The target was the viral A-type inclusion protein from Cytophagales.

Target sequence: MKYLTVMIVALMAAACSPKKQQTEEKPPADLKTQVMAVHDEVMPKMGELRTTQKELLAMADSSATDSVMAAKYQELATQIELANESMMDWMRKFNPNFEGSEEEVKAYLQDQLKGIKKVSDDMNNSLKAGREALED

Starting minibinder sequence: EIAKELVKFFLLYPGDPSEKYADFFYQLFVENLDDPDRLQETFDIIFIMAKVFYRRYKKNKNEENLKYAKRLVRYAKFIHFLLEDN

Every structure and outcome described here came from a model's prediction, not from an experiment.

## Candidate 1: Y21V

The binder's Tyr21, on helix 2, had no steady contact with the target. In silico, the Y21V variant's affinity was on par with the parent sequence, which was retained. Valine made no lasting contact either, although the pose shifted and binder Glu19 stopped packing against target Lys32.

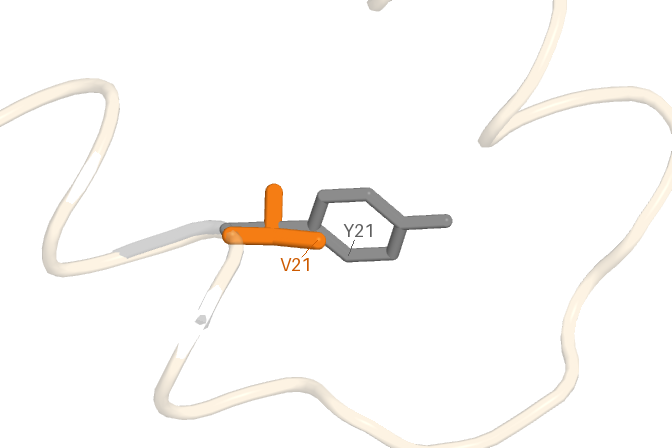
Y21V, with no target residue close enough to draw; close-ups show the old side chain in gray, the new one in orange and target residues in blue. The close-ups each come from a single predicted structure, whose polar contacts are dashed; the description keeps to bonds found in a majority of the models.

## Candidate 2: I2L+E19Q+T42L

Binder Glu19, on helix 2, formed a salt bridge with target Lys32, while the binder's Ile2 (helix 1) and Thr42 (helix 3) had no regular partners. I2L+E19Q+T42L made predicted binding far weaker. No reliable pose emerged. Neutralizing the glutamate may have contributed, but its effect could not be separated from the others.

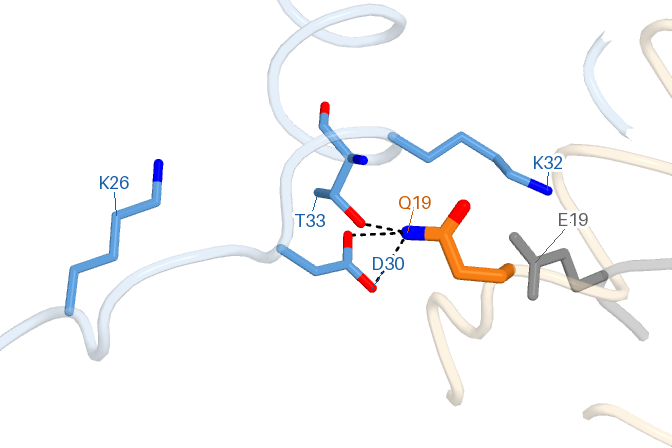
E19Q beside target Lys26, Asp30, Lys32 and Thr33.

## Candidate 3: F9V+V30R+R71W

The binder's Val30 (helix 2) rested against target Met91 and Arg92, and its Arg71 (helix 4) touched target Met36 and paired with Asp40. Binder Phe9 (helix 1) made no steady contact. Taken together, F9V+V30R+R71W appeared to disfavor modelled binding heavily. The binder could not be placed with confidence, perhaps because a charge entered a nonpolar contact just as a salt bridge was removed.

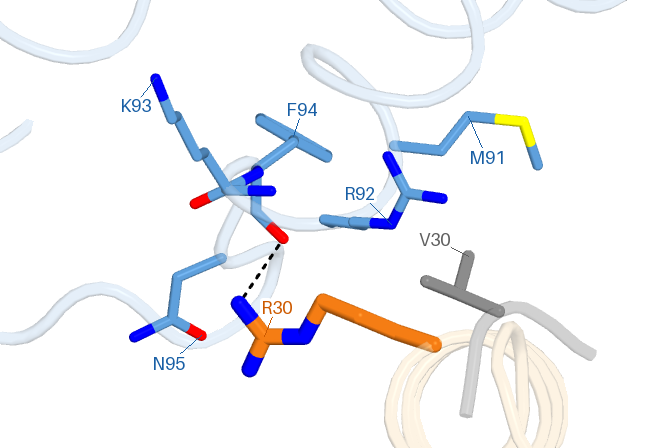
V30R near target Met91, Arg92 and Phe94.

## Candidate 4: D23Y+L28H+F29V

On binder helix 2, Asp23 paired with target Lys32 and touched Pro96, Phe29 leaned on target Met43, and Leu28 had no consistent partner. Introducing D23Y+L28H+F29V lowered the predicted affinity. The binder adopted a different pose, in which its Tyr23 only grazed target Asn97 and neither His28 nor Val29 engaged. Losing both a charge pair and an aromatic contact was the likely cost.

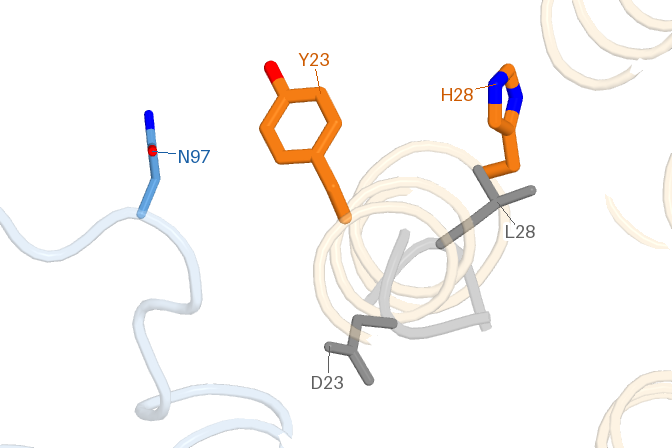
D23Y and L28H, with target Asn97.

## Candidate 5: D23Y+N32W+E41R

Binder Asp23, the partner of target Lys32, was replaced again. So were the binder's Asn32 (helix 2), which had no steady contact, and Glu41 (helix 3), which brushed target Met1. In silico, affinity declined steeply relative to the parent sequence, and the pose was uncertain. Both D23Y candidates gave up the same salt bridge, which suggested that it mattered, though neither isolated the edit.

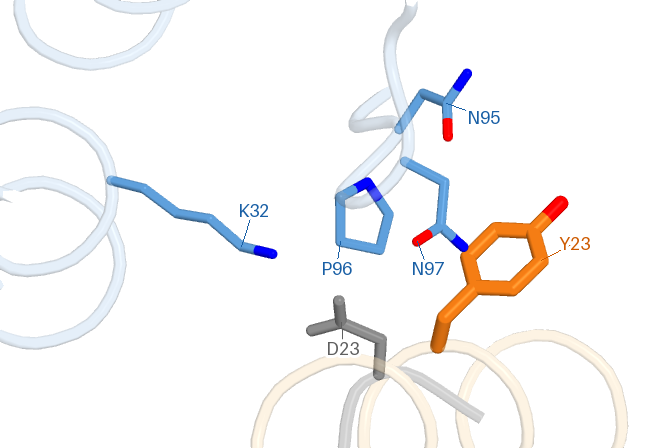
D23Y near target Lys32, Asn95, Pro96 and Asn97.

## Candidate 6: F81Y

Binder Phe81, on helix 4, lay against target Gly47 and Arg50. F81Y made computed binding much weaker and left no dependable pose. Tyrosine adds only a hydroxyl, so there may have been no room to lengthen a rigid ring so close to the target's helix.

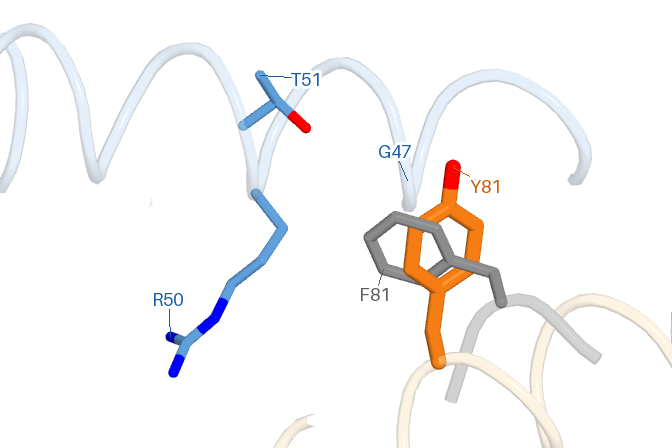
F81Y beside target Gly47, Arg50 and Thr51.

## Candidate 7: D34Y

Binder Asp34, in the loop after helix 2, formed a salt bridge with target Arg92. Taken on its own, D34Y appeared to disfavor binding strongly in the model. No convincing complex formed, plausibly because a bulky, neutral ring could not replace the charge pairing.

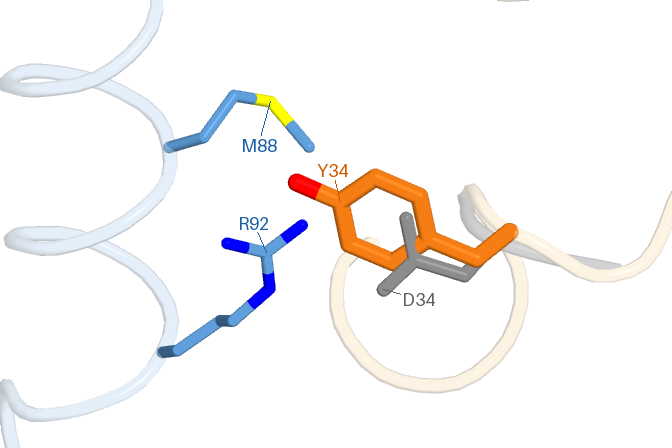
D34Y beside target Met88 and Arg92.

## Candidate 8: V30A

The binder's Val30 nestled against target Met91 and Arg92. Introducing V30A sharply lowered the expected affinity, and the pose became unreliable. Alanine keeps the site nonpolar and suits a helix, so the likely problem was too little side chain to fill the space.

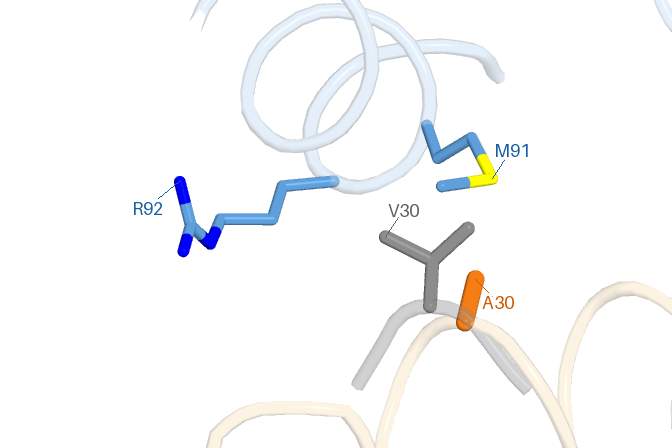
V30A beside target Met91 and Arg92.

## Candidate 9: F81Q

This edit exchanged binder Phe81, the ring lying on target Gly47 and Arg50, for glutamine. In silico, affinity improved over the parent sequence, and F81Q was carried forward.

Gln81 kept that packing and added hydrogen bonds to the target's Gly47 backbone and Thr51. As the pose shifted, binder Phe29 reached target Met91 and binder Phe78 reached target Arg50, while binder Tyr75 stopped packing against target His39. Glycine leaves a helix's backbone exposed, and a flexible amide probably suited this polar spot better than either aromatic ring.

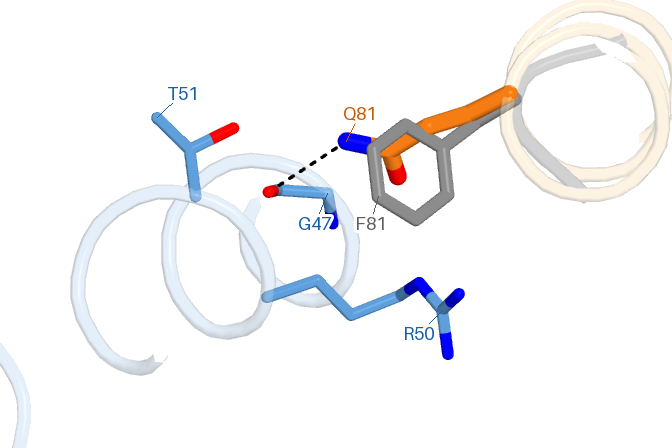
F81Q beside target Gly47, Arg50 and Thr51.

## Candidate 10: E31A

Binder Glu31, on helix 2, had no lasting contact with the target. E31A made predicted binding far weaker. Alanine found no partner either, but binder Tyr75 traded a hydrogen bond to target His39 for packing, and binder Gln81 no longer packed against target Arg50. Any effect seemed indirect, and these changes did not clearly explain its size.

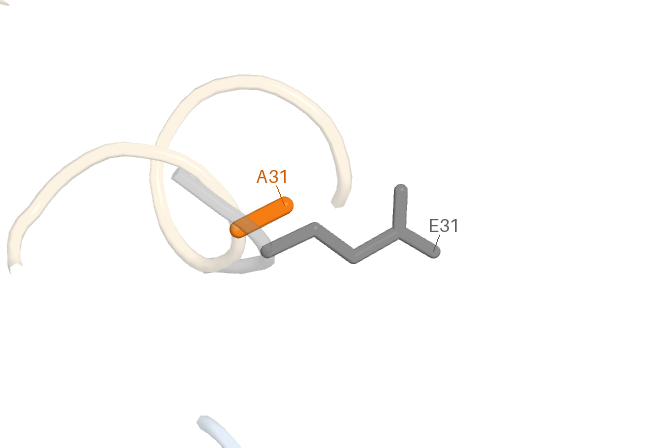
E31A, with no target residue close enough to draw.

## Candidate 11: D34Y

The loop edit returned, now alongside Gln81, with binder Asp34 still paired to target Arg92. On its own, D34Y again appeared to disfavor modelled binding heavily, leaving no trustworthy pose. The same result in two backgrounds strengthened the case for an acid here.

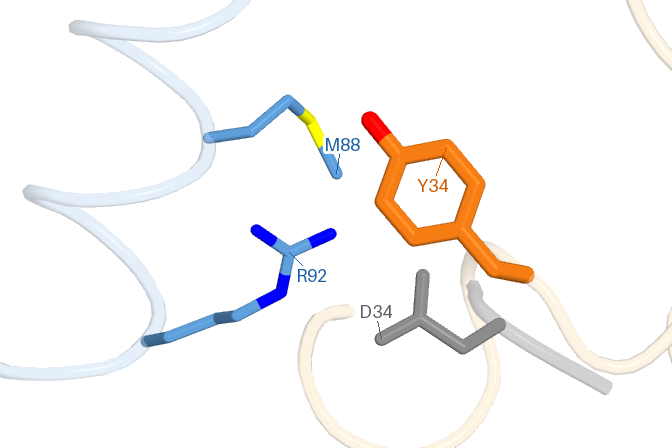
D34Y near target Met88 and Arg92.

## Candidate 12: Y26F

Binder Tyr26, on helix 2, sat among target Met36, Met91, Phe94 and Pro96 and hydrogen-bonded to the Met91 backbone. Introducing Y26F raised the predicted affinity, and the edit joined the parent sequence.

In a shifted pose, Phe26 gave up the hydrogen bond and the Met36 contact but held on to the rest. Burying a hydroxyl means stripping away its water, and in this greasy patch the hydrogen bond may not have repaid that cost.

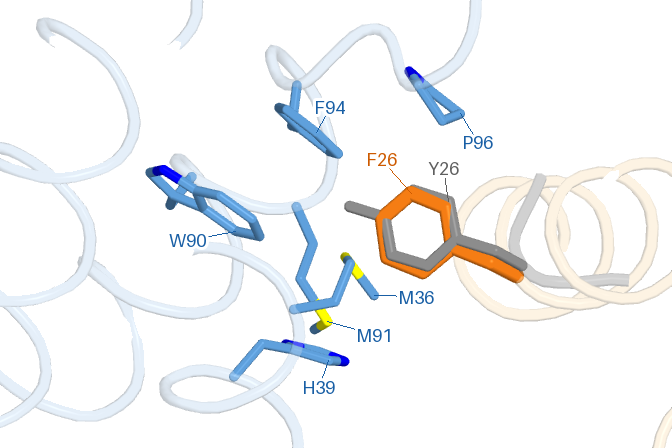
Y26F among target Met36, Met91, Phe94 and Pro96.

## Candidate 13: F26I+L33R+R74L

On binder helix 2, Phe26 touched target Met91, Phe94 and Pro96, and Leu33 touched target Met88. Binder Arg74, on helix 4, met target Pro44 and hydrogen-bonded to the Asp40 backbone. In silico, the F26I+L33R+R74L variant's affinity fell far below that of the parent sequence. Its pose was unresolved. Losing the ring or putting a charge beside methionine could have hurt, but no single edit could be blamed.

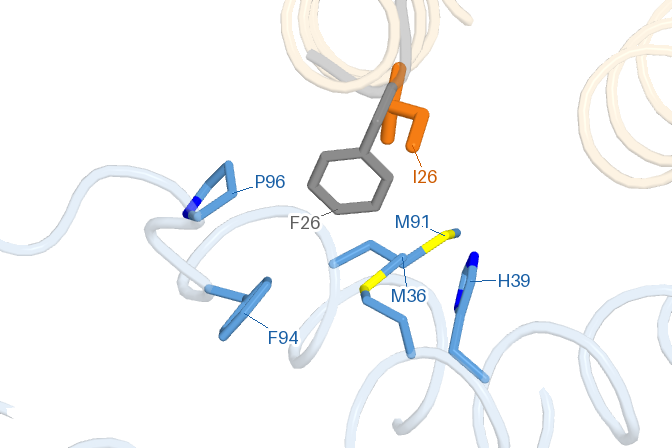
F26I among target Met36, Met91, Phe94 and Pro96.

## Candidate 14: A22S

The binder's Ala22, on helix 2, had no regular target partner. A22S made computed binding much weaker. The pose shifted, yet serine made no steady contact either, so the contacts offered no explanation. Serine's lower preference for helices was one possible cause.

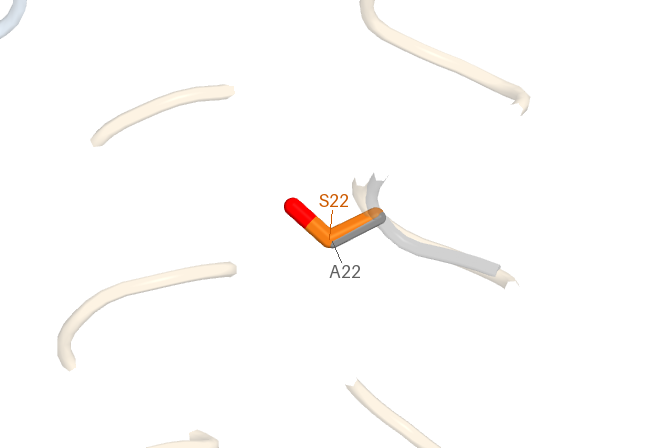
A22S, with no target residue close enough to draw.

## Candidate 15: E1M+E31A+R74A

Binder Arg74 contacted target Pro44 and the Asp40 backbone, whereas the binder's N-terminal Glu1 and its Glu31 had no steady partners. Taken together, E1M+E31A+R74A appeared to favor binding in the model, and all three edits entered the parent sequence.

The pose shifted, with Ala74 still against Pro44 but without the hydrogen bond, while binder Met1 and Ala31 remained unengaged. A small side chain may have let helix 4 settle more comfortably, though R74A was never tested alone. E31A had been very unfavorable by itself in an earlier parent sequence, a reminder that an edit can fare differently in other company.

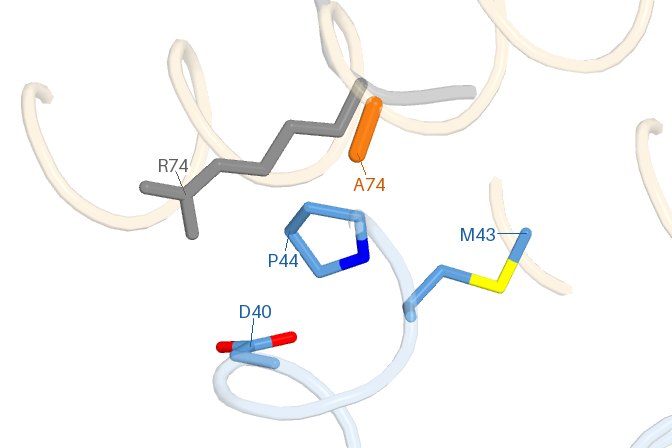
R74A beside target Asp40, Met43 and Pro44.

## Candidate 16: F26E

Binder Phe26 lay against target Met91, Phe94 and Pro96. Introducing F26E lowered the modelled affinity. Of those partners, Glu26 kept only Met91. The pose moved, bringing binder Arg71 onto target His39 and binder Phe78 onto target Gly47. Meanwhile, the binder's Gln27 left target Pro96, its Phe78 left Met43, and its Tyr75 lost the hydrogen bond to His39. A carboxylate was probably a poor match for such a hydrophobic patch.

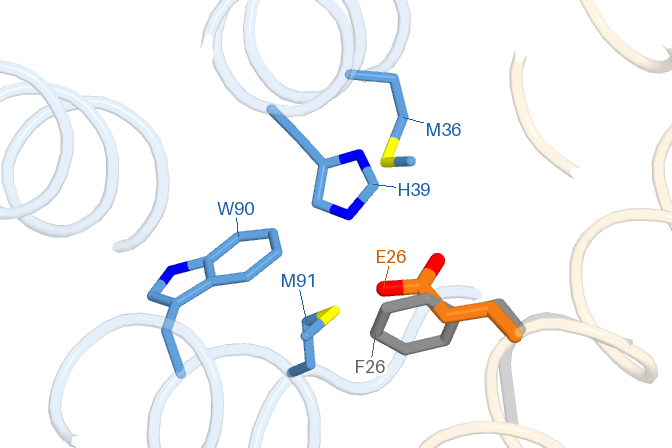
F26E near target Met36, His39, Trp90 and Met91.

## Candidate 17: L33V+A74G+Q81D

The binder's Leu33 touched target Met88, its Ala74 touched target Pro44, and its Gln81 now hydrogen-bonded to target Gly47, Arg50 and Thr51. In silico, affinity declined sharply with L33V+A74G+Q81D, and no credible pose remained. Every edit shortened a contacting side chain, and glycine may also have loosened helix 4, so several causes were plausible.

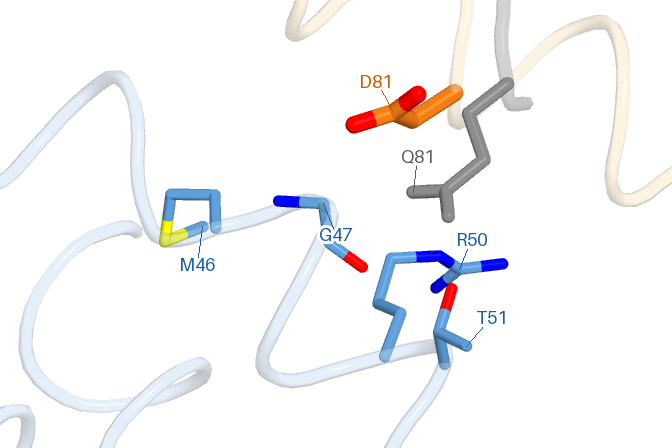
Q81D near target Met46, Gly47, Arg50 and Thr51.

## Candidate 18: A74Y

Binder Ala74 presented its methyl group to target Pro44. A74Y made predicted binding far weaker. Tyrosine still touched Pro44, but binder Tyr75 lost its hydrogen bond to target His39, and the binder's Phe78 and Gln81 stopped packing against target Arg50. The large ring may have disturbed the fit along helix 4.

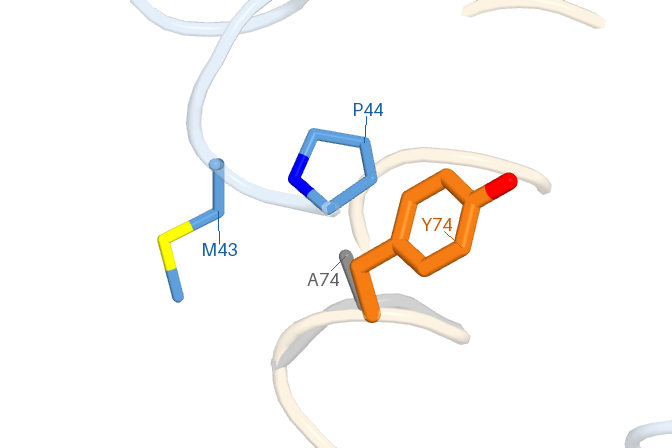
A74Y beside target Met43 and Pro44.

## Candidate 19: Q81E+L82A+D85R

Near the end of binder helix 4, Gln81 hydrogen-bonded to target Gly47, Arg50 and Thr51. Binder Leu82 skimmed that arginine, and binder Asp85 formed salt bridges with it and target Lys54. As a set, Q81E+L82A+D85R appeared to disfavor computed binding strongly, and the binder had no clear placement. Putting arginine opposite these positive residues was a likely contributor, although the edits were not separated.

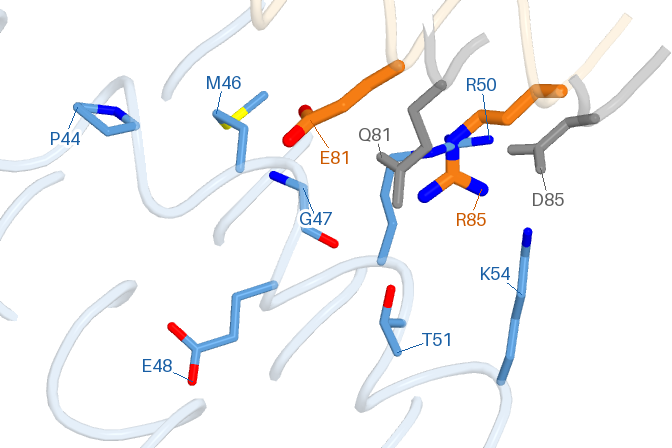
Q81E and D85R near target Gly47, Arg50, Thr51 and Lys54.

## The resulting design

Candidate 15 was the best overall, carrying E1M+Y26F+E31A+R74A+F81Q. It was predicted to bind far better than the starting design, with a confidently modelled interface.

Final sequence: MIAKELVKFFLLYPGDPSEKYADFFFQLFVANLDDPDRLQETFDIIFIMAKVFYRRYKKNKNEENLKYAKRLVAYAKFIHQLLEDN

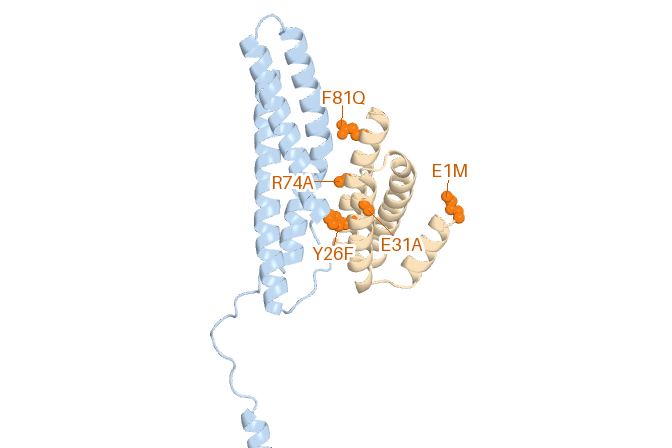
The whole final complex, with the target in pale blue, the binder in pale orange and side chains that differ from the start as orange spheres.

## What this target wants from a binder

The predictions favored a hydrophobic center flanked by charge pairs. On binder helix 2, Phe26, Phe29, Val30 and Leu33 covered the target's Met43, Met88, Met91, Phe94 and Pro96. Position 26 did better with phenylalanine than with tyrosine or glutamate, and position 30 seemed to need more bulk than alanine.

On binder helix 4, the aromatic Tyr75 and Phe78 extended the packing over target His39, Met43 and Met46. The best design had a small alanine at position 74, facing target Pro44, and a neutral, hydrogen-bonding glutamine at 81, facing target Gly47, Arg50 and Thr51. Around this center, the binder's Glu19 and Asp23 paired with target Lys32, its Asp34 with Arg92, its Arg71 with Asp40, and its Asp85 with Arg50 and Lys54. Of these charged binder residues, only Asp34 was edited alone.

The predictions argued against tyrosine at binder positions 34, 74 and 81, against charges in the hydrophobic center and, more tentatively, against breaking the surrounding salt bridges. They also called for care at binder positions 22 and 31, where single edits were costly despite making no steady contact with the target.